Editing a nanobody against a SirA-like response regulator

The target is a SirA-like two-component response regulator from Candidatus Kinetoplastibacterium.

Target sequence: MEKEKFDKNSNDDMHYYDDILDVTKLSCPIPILNTKKALSKMDSGKILRITISSNVDSLNDFIIFAKQTGNSIVLKEKYKENGLEYTVIYIRRR

Starting nanobody, numbered sequentially along the chain: QVQLVETGGGLVQPGGSLRLSCTASGFTLGDYNVTWYRQAPGKQRELVAVIIIIPRTTNYTDSVRGRFTISRDNTKNMVYLQMNSLKPEDTAVYYCNVPVLDSWGQGTQVTVSS

Structure prediction before any mutation:
């Protein structure tokens, strides 16, 4: 039941995103505000890759945000870096 | 104050090479994702190449894959875009950016013409 993942090495394709954002250094509510700003600059159907902290409240906030705004979360990945966990979500702009 | 400055653009013939540089002041580039974008006249800005820190990787848009290489020199607080096998369709103003900071410079013009 692990998330889907392409078979990639370094220098991977940009296949699943048209822009990136890392909000791991930001505190609520700034992550959602930055995500909304980034999506507003993108055409419909484009995909934003967002790195967030892997706490349960952060992911839930993004799930609720996507649902309420009509945007779609199309992929979620988890990573561990320096003993900390991160979640990467891919949101398709409605 | 946070600033990014792009340099290294110019006029080059098809098949030629250029290296773009992105210099940061006021913050440490190595702590952030870094993106190169380009915008041709009358077209929308498009993503070209990224350095991602989680996980640590690089990625490219399909049209430049295998020809462009993004890299970072943390000792100089710089990011580079090495552009090889340049084509007329690569003609654009190139910008570097740290997306979470949303800070843009003037960009650097790359023109590929016979």
């Amino acid at each position: 039941m692990e998330k889907e993942k392409f078979d990639k090495n370094s220098n991977d394709d940009m296949h699943y995103y048209d822009d990136i954002l890392d909000v791991t250094k930001l505190s609520c509510p700034i992550p959602i505000l930055n995500t909304k700003k980034a999506l507003s600059k993108m055409d419909s159907g484009k995909i934003l890759r967002i790195t967030i902290s892997s706490n349960v409240d952060s992911l839930n906030d993004f799930i609720i945000f996507a649902k309420q705004t009509g945007n779609s979360i199309v992929l979620k990945e988890k990573y561990k870096e320096n003993g900390l966990e991160y979640t990467v979500i891919y949101i398709r702009r409605r | 104050q946070v600033q990014l400055v792009e340099t290294g653009g110019g006029l080059v013939q098809p098949g030629g090479s250029l290296r773009l540089s992105c210099t940061a002041s006021g913050f440490t580039l190595g702590d952030y994702n870094v993106t190169w974008y380009r915008q041709a006249p009358g077209k929308q800005r498009e993503l070209v190449a990224v350095i991602i820190i989680i996980p640590r990787t690089t990625n490219y848009t399909d049209s430049v894959r295998g020809r462009f290489t993004i890299s970072r020199d943390n000792t100089k607080n710089m990011v580079y875009l090495q552009m090889n096998s340049l084509k007329p369709e690569d003609t654009a103003v190139y910008y570097c950016n740290v997306p979470v900071l949303d800070s843009w410079g003037q960009g650097t013009q790359v023109t590929v013409s016979s």

All structures and binding effects here are computed estimates, which only experiments could confirm.

1. The first mutant changes P to G at position 55 and N to S at position 59, and what happens to predicted binding is that it falls sharply. In the parent sequence, these CDR2 residues rest against target Y79 and target D13 and M14, respectively, with N59 also hydrogen-bonding to target Y17. Smaller side chains may give up that support, but the mutant cannot be placed reliably.

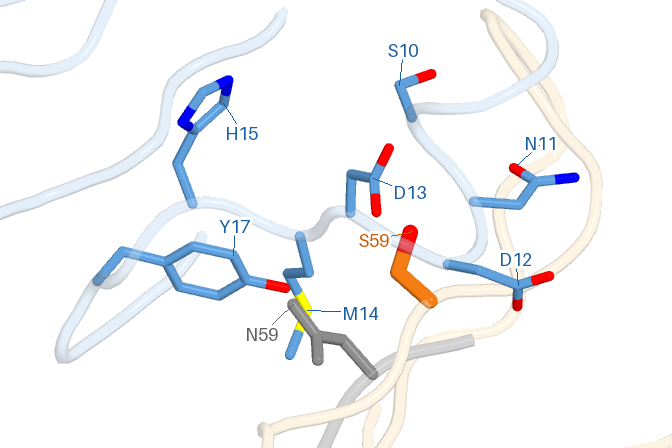
N to S at position 59 near target D13, M14 and Y17, with the old side chain gray, the new one orange and target residues blue. Dashes in these pictures mark polar contacts in a single prediction; a bond that most other predictions lack is treated as absent in the text.

2. Flagging V to I at position 50, N to S at 59, P to R at 99 and D to P at 102: probably far looser than the parent sequence, by prediction. Binder V50 and P99 normally touch target I20, while D102 forms salt bridges with target K37 and K41. Proline cannot replace that charge, though without a trustworthy model no single edit can be blamed.

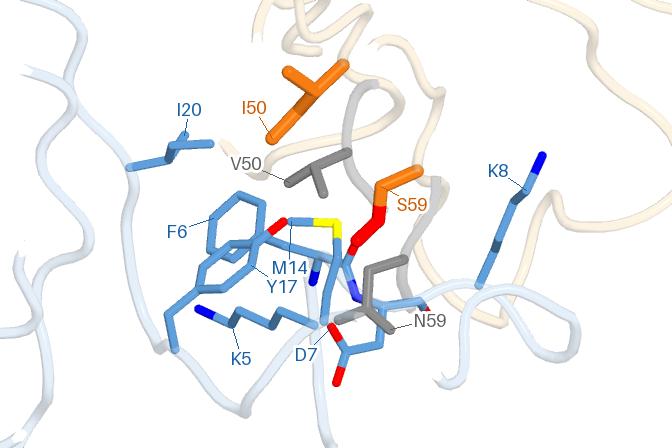
N to S at position 59 and V to I at 50, with target M14, Y17 and I20.

3. Put simply, I to W at position 54 with N to M at 59 is predicted to make this binder stick much less tightly. Binder I54 lies against target T51 and Y86 and makes a backbone hydrogen bond to target R49. Tryptophan may be too bulky here, and methionine lacks asparagine's polar amide, but the new arrangement is uncertain.

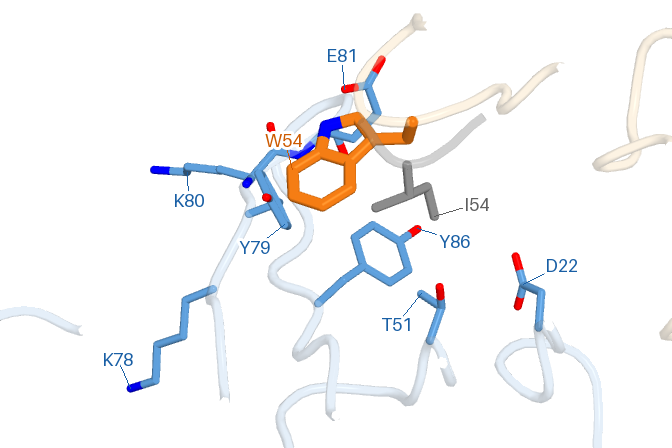
I to W at position 54, laid onto the earlier pose, near target T51, Y79 and Y86.

4. The binder bearing N to Q at position 33, I to R at 52, I to T at 53 and T to Y at 57 badly underperforms the parent sequence in prediction. Binder N33 originally meets target I20, and I52 meets target R49, while the other two hardly reach the target. No dependable pose emerges, but an arginine beside target R49 could bring repulsion.

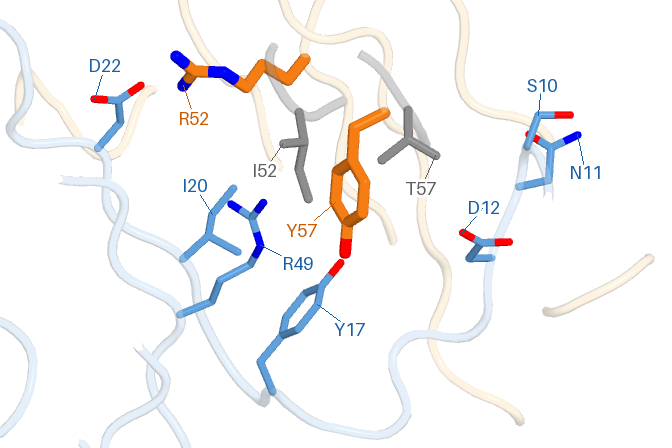
I to R at position 52 and T to Y at 57, laid onto the earlier pose, near target Y17, I20 and R49.

5. With I to L at position 52 and N to G at 59, predicted binding goes down steeply. Binder L52 only grazes target R49, G59 loses the hydrogen bond to target Y17, and the unedited V100 leaves target L21. Both CDR2 sites loosen, suggesting that shape matters as well as hydrogen bonding.

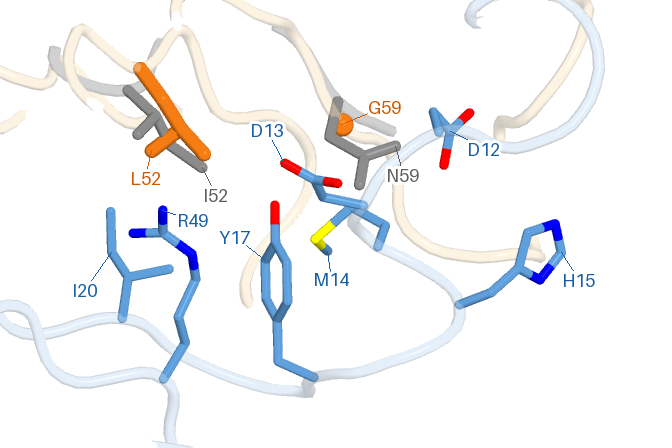
N to G at position 59 and I to L at 52, with target M14, Y17 and R49.

6. Flagging Y to D at position 32 and P to W at 99: modelled as probably much looser than the parent sequence. Binder Y32 only brushes target K25, whereas P99 in CDR3 sits against target I20 and L21. Tryptophan might crowd this hydrophobic patch, although the mutant's placement is too uncertain to tell.

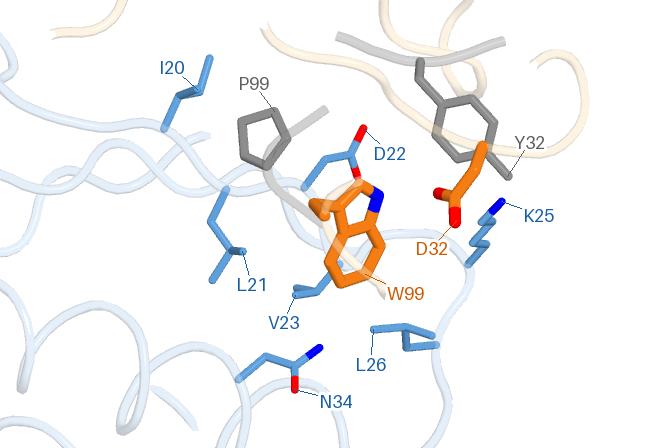
P to W at position 99 and Y to D at 32, with target I20, L21 and K25.

7. In short, D to E at position 31 with I to R at 53 is expected to make the binder stick more tightly. Binder I53 made only glancing contacts, but R53 forms a salt bridge with target D22 and a hydrogen bond to target T24. These plausibly outweigh its closeness to the positive target K25 and the loss of position 31's backbone bond to that lysine. The binder shifts, and this mutant becomes the parent sequence.

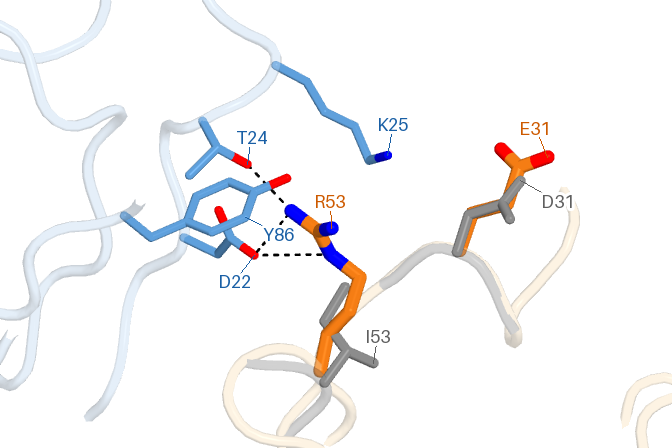
I to R at position 53 and D to E at 31, with target D22, T24 and K25.

8. The mutant carrying I to L at position 54 and T to Q at 57 falls far short of the parent sequence in predicted binding. As the binder moves, L54 keeps target Y86 but loses target T51, Y79 and the backbone bond to R49. Binder Q57 adds only fleeting contacts, which seem too little to compensate.

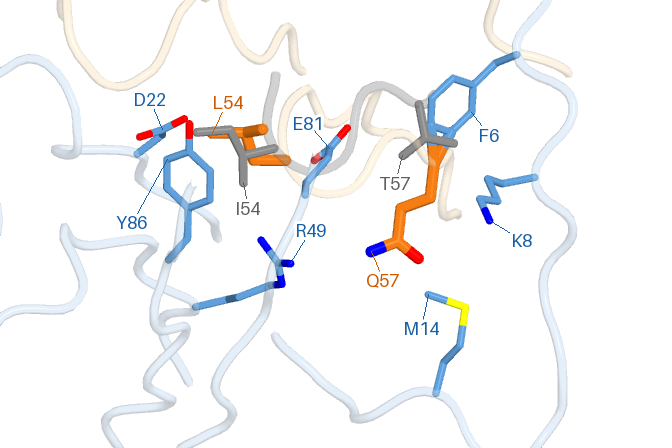
I to L at position 54 and T to Q at 57, with target M14, R49 and Y86.

9. What happens with E to Q at position 31, N to I at 33, R to K at 53 and P to Y at 55 is that computed binding drops sharply. The edits disturb binder R53's links to target D22 and T24, along with contacts from N33 to target I20 and P55 to target M1 and Y79. Lysine keeps the charge with fewer hydrogen-bond donors, but no reliable structure shows whether that matters.

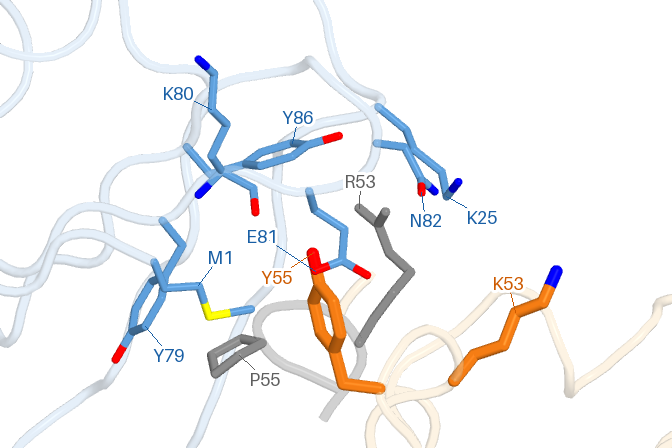
P to Y at position 55 and R to K at 53, laid onto the earlier pose, near target M1, K25 and Y79.

10. Flagging N to Q at position 33, I to P at 54, R to S at 56 and T to Y at 57: probably far looser than the parent sequence in the model. In a shifted pose, binder Q33 hydrogen-bonds to the target backbone at I20 and D22, and Y57 bonds to target Y17. However, P54, which has no backbone NH, loses the bond to target R49, and binder I52 and P99 slip off target R49 and I20, respectively. The new contacts apparently cannot replace the old.

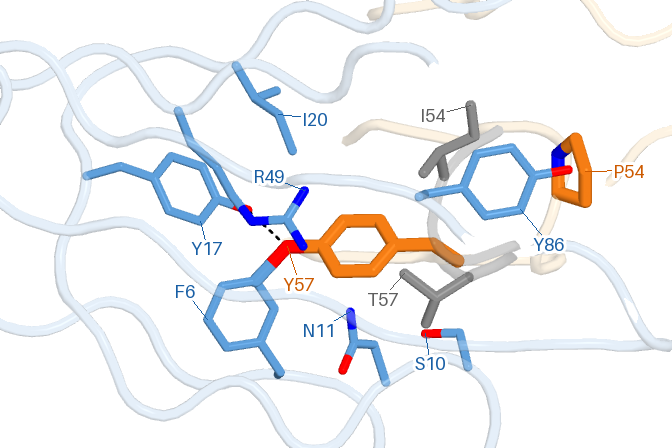
T to Y at position 57 and I to P at 54, with the old binder laid onto the new pose, near target Y17, R49 and Y86.

11. Put simply, R to I at position 53 with I to L at 54 makes the modelled binder stick less tightly. Binder L54 keeps the backbone bond to target R49 this time, though both it and P55 lose target Y79. Isoleucine at 53 gives up the polar links to target D22 and T24, a likely contributor to the decline.

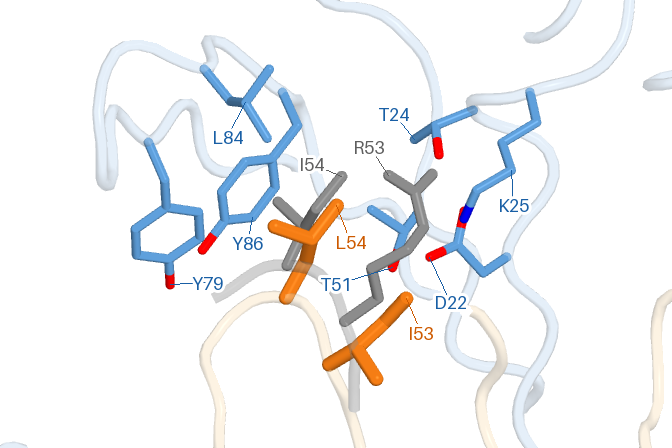
I to L at position 54 and R to I at 53, with target D22, T24 and Y86.

12. The binder bearing N to D at position 33 and V to F at 100 is predicted to underperform the parent sequence. Binder D33 still touches target I20 but brings a negative charge near target D22. The larger F100 keeps target L26 while trading target L21 for K25. Either edit could be costly, and the pair does not separate them.

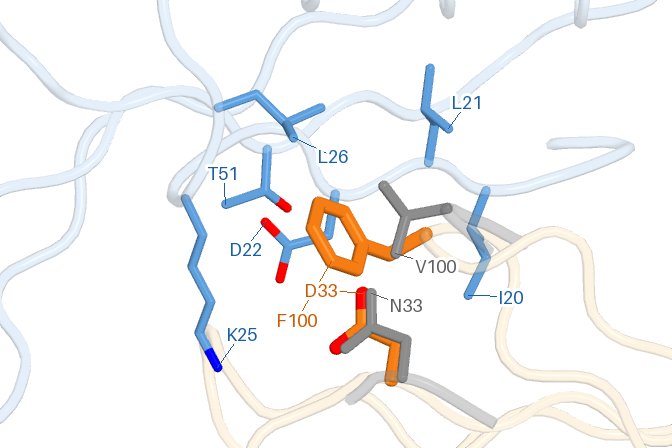
V to F at position 100 and N to D at 33, with target L21, D22, K25 and L26.

13. With Y to Q at position 32, V to I at 50, P to T at 99 and D to P at 102, predicted binding goes far down. Binder I50 and T99 still reach target I20, but Q32 leaves target K25 and P102 loses the salt bridges to target K37 and K41. Binder Y37, I52 and N59 also shed interactions as the complex rearranges. A new salt bridge from binder E31 to target K25 seems small compensation.

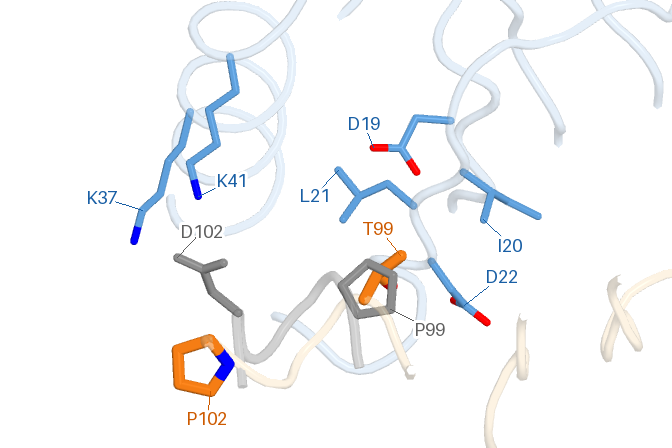
P to T at position 99 and D to P at 102, with target I20, K37 and K41.

14. Flagging E to I at position 31 and T to L at 35: expected to be much looser than the parent sequence. Binder I31 skims target K25 as glutamate did, and L35 still meets target I20. Yet binder Y37 no longer rests on target D19, nor P99 on target I20, so the larger leucine may be pushing neighboring residues off the surface.

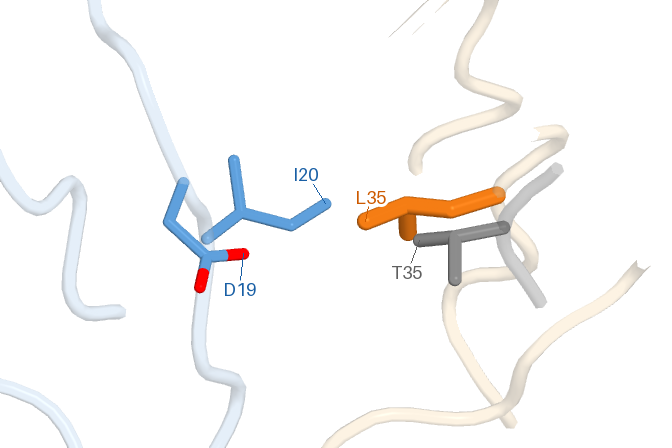
T to L at position 35, with target D19 and I20.

15. Simply put, N to D at position 33, V to L at 34, I to L at 54 and T to Q at 57 are predicted to make this binder stick more tightly. Binder L54 holds the backbone bond to target R49 and nestles against target T51, L84 and Y86. In the adjusted pose, binder E31 forms a salt bridge with target K25, I52 gains target I20, and P55 swaps target Y79 for Y86.

The same edits at 54 and 57 fared poorly in mutant 8, so the CDR1 pair changes their context. Its own contacts do not explain how, since binder D33 sits near the like-charged target D22 and L34 makes no lasting contact. All four edits pass into the parent sequence.

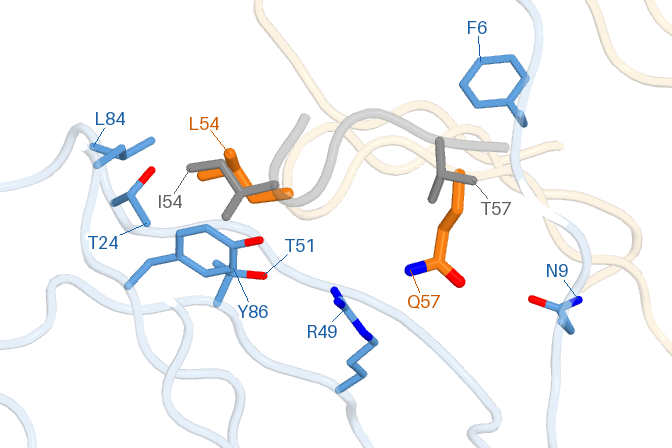
I to L at position 54 and T to Q at 57, with target R49, T51, L84 and Y86.

16. The mutant with E to D at position 31 and T to A at 35 outperforms the parent sequence in prediction. Binder D31 keeps the backbone bond to target K25 but drops the salt bridge, and A35 withdraws from target I20. These losses do not explain the gain, though a smaller residue at 35 might let the binder settle more comfortably. Both edits are carried forward.

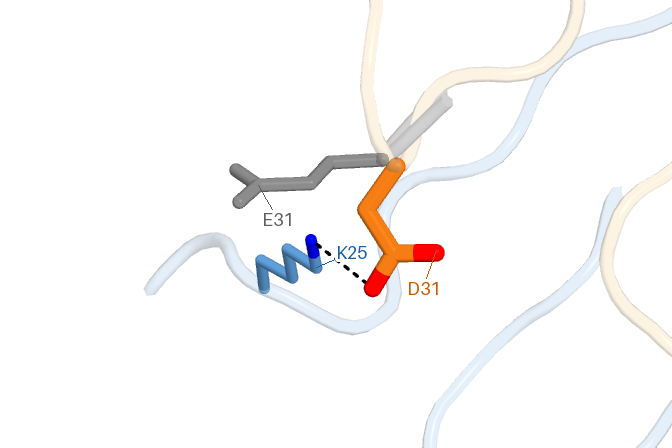
E to D at position 31, with target K25.

17. What happens with R to W at position 53 and L to K at 54 is that predicted binding goes down. Binder W53 makes no persistent contact, while K54 takes over the links to target D22 and T24. Target L84 is no longer touched, and binder D31 loses its backbone bond to target K25. Moving the positive charge one position along appears to cost fit elsewhere.

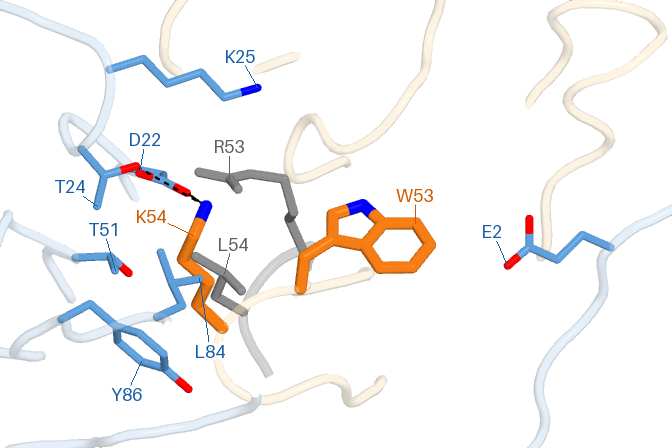
L to K at position 54 and R to W at 53, with target D22, T24, K25 and L84.

18. Flagging D to E at both position 31 and position 102: probably indistinguishable from the parent sequence in computed binding. Binder E31 adds a salt bridge with target K25, and E102 preserves those with target K37 and K41. The flexible lysines seem to accept either acid length, and the parent sequence stays unchanged.

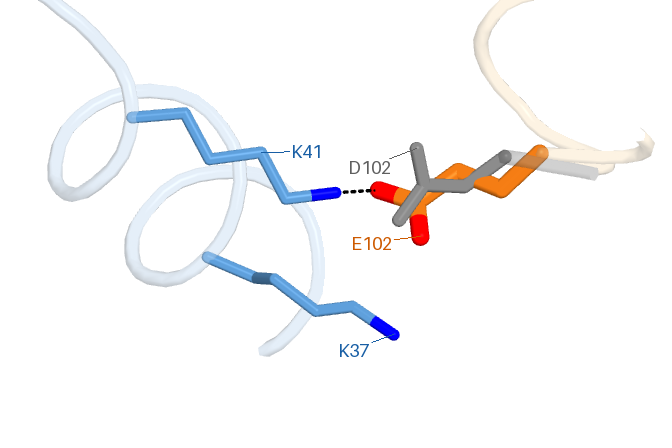
D to E at position 102, with target K37 and K41.

19. Put simply, D to V at position 31, P to Y at 55, Q to Y at 57 and P to F at 99 make the binder stick far less tightly in prediction. In the parent sequence, binder Q57 now hydrogen-bonds to target D12, P55 lies against target Y79 and Y86, and P99 against target I20 and L21. Aromatic rings may overfill these sites, but no credible arrangement is available to check.

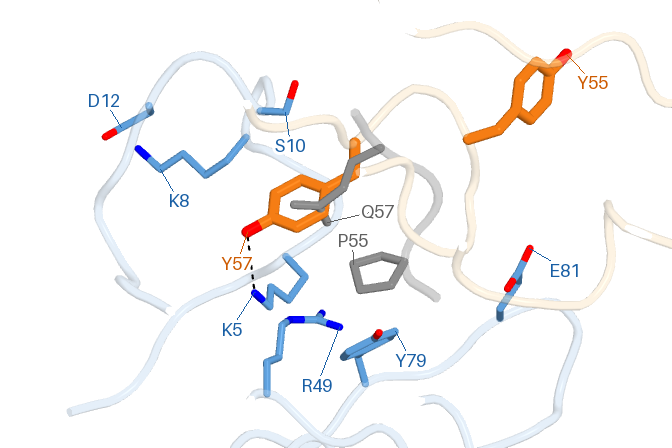
Q to Y at position 57 and P to Y at 55, with target D12, R49 and Y79.

The best design is mutant 16, predicted to bind far better than the start through a confidently modelled interface. It carries D33, L34, A35, R53, L54 and Q57, with position 31 back at its original aspartate.

Final sequence: QVQLVETGGGLVQPGGSLRLSCTASGFTLGDYDLAWYRQAPGKQRELVAVIIRLPRQTNYTDSVRGRFTISRDNTKNMVYLQMNSLKPEDTAVYYCNVPVLDSWGQGTQVTVSS

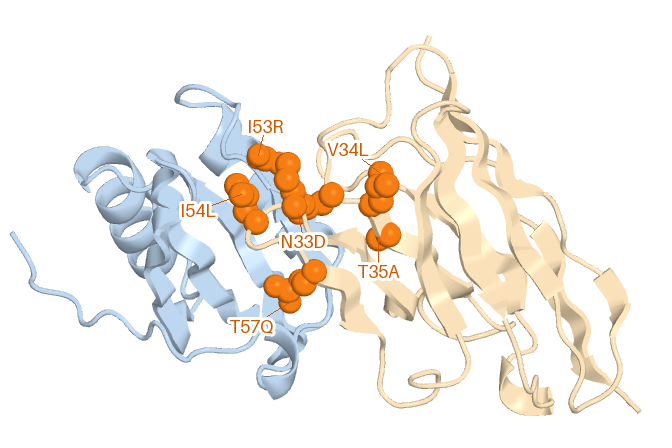
The whole final complex, with the target pale blue, the binder pale orange and side chains that differ from the start as orange spheres.

The predictions favor compact hydrophobic side chains over target I20 and L21, supplied by binder V50, I52, P99 and V100, with a small residue at 35. Binder L54 and P55 cover the patch around target Y86, and position 54 keeps a backbone bond to target R49. The leucine is favored only alongside D33, L34 and Q57.

Around these contacts, the models favor arginine at binder position 53 for target D22 and T24, and an acid at 102 for target K37 and K41. Either acid is tolerated at 31, beside target K25. Binder Y37, Q57 and N59 supply hydrogen bonds to target D19, D12 and Y17, respectively.

The predictions disfavor mutants with aromatic residues at binder positions 53 to 55, 57, 99 or 100, proline at 54 or 102, or a replacement for N59. Every mutant combines several edits, so these warnings apply most firmly to the combinations tried.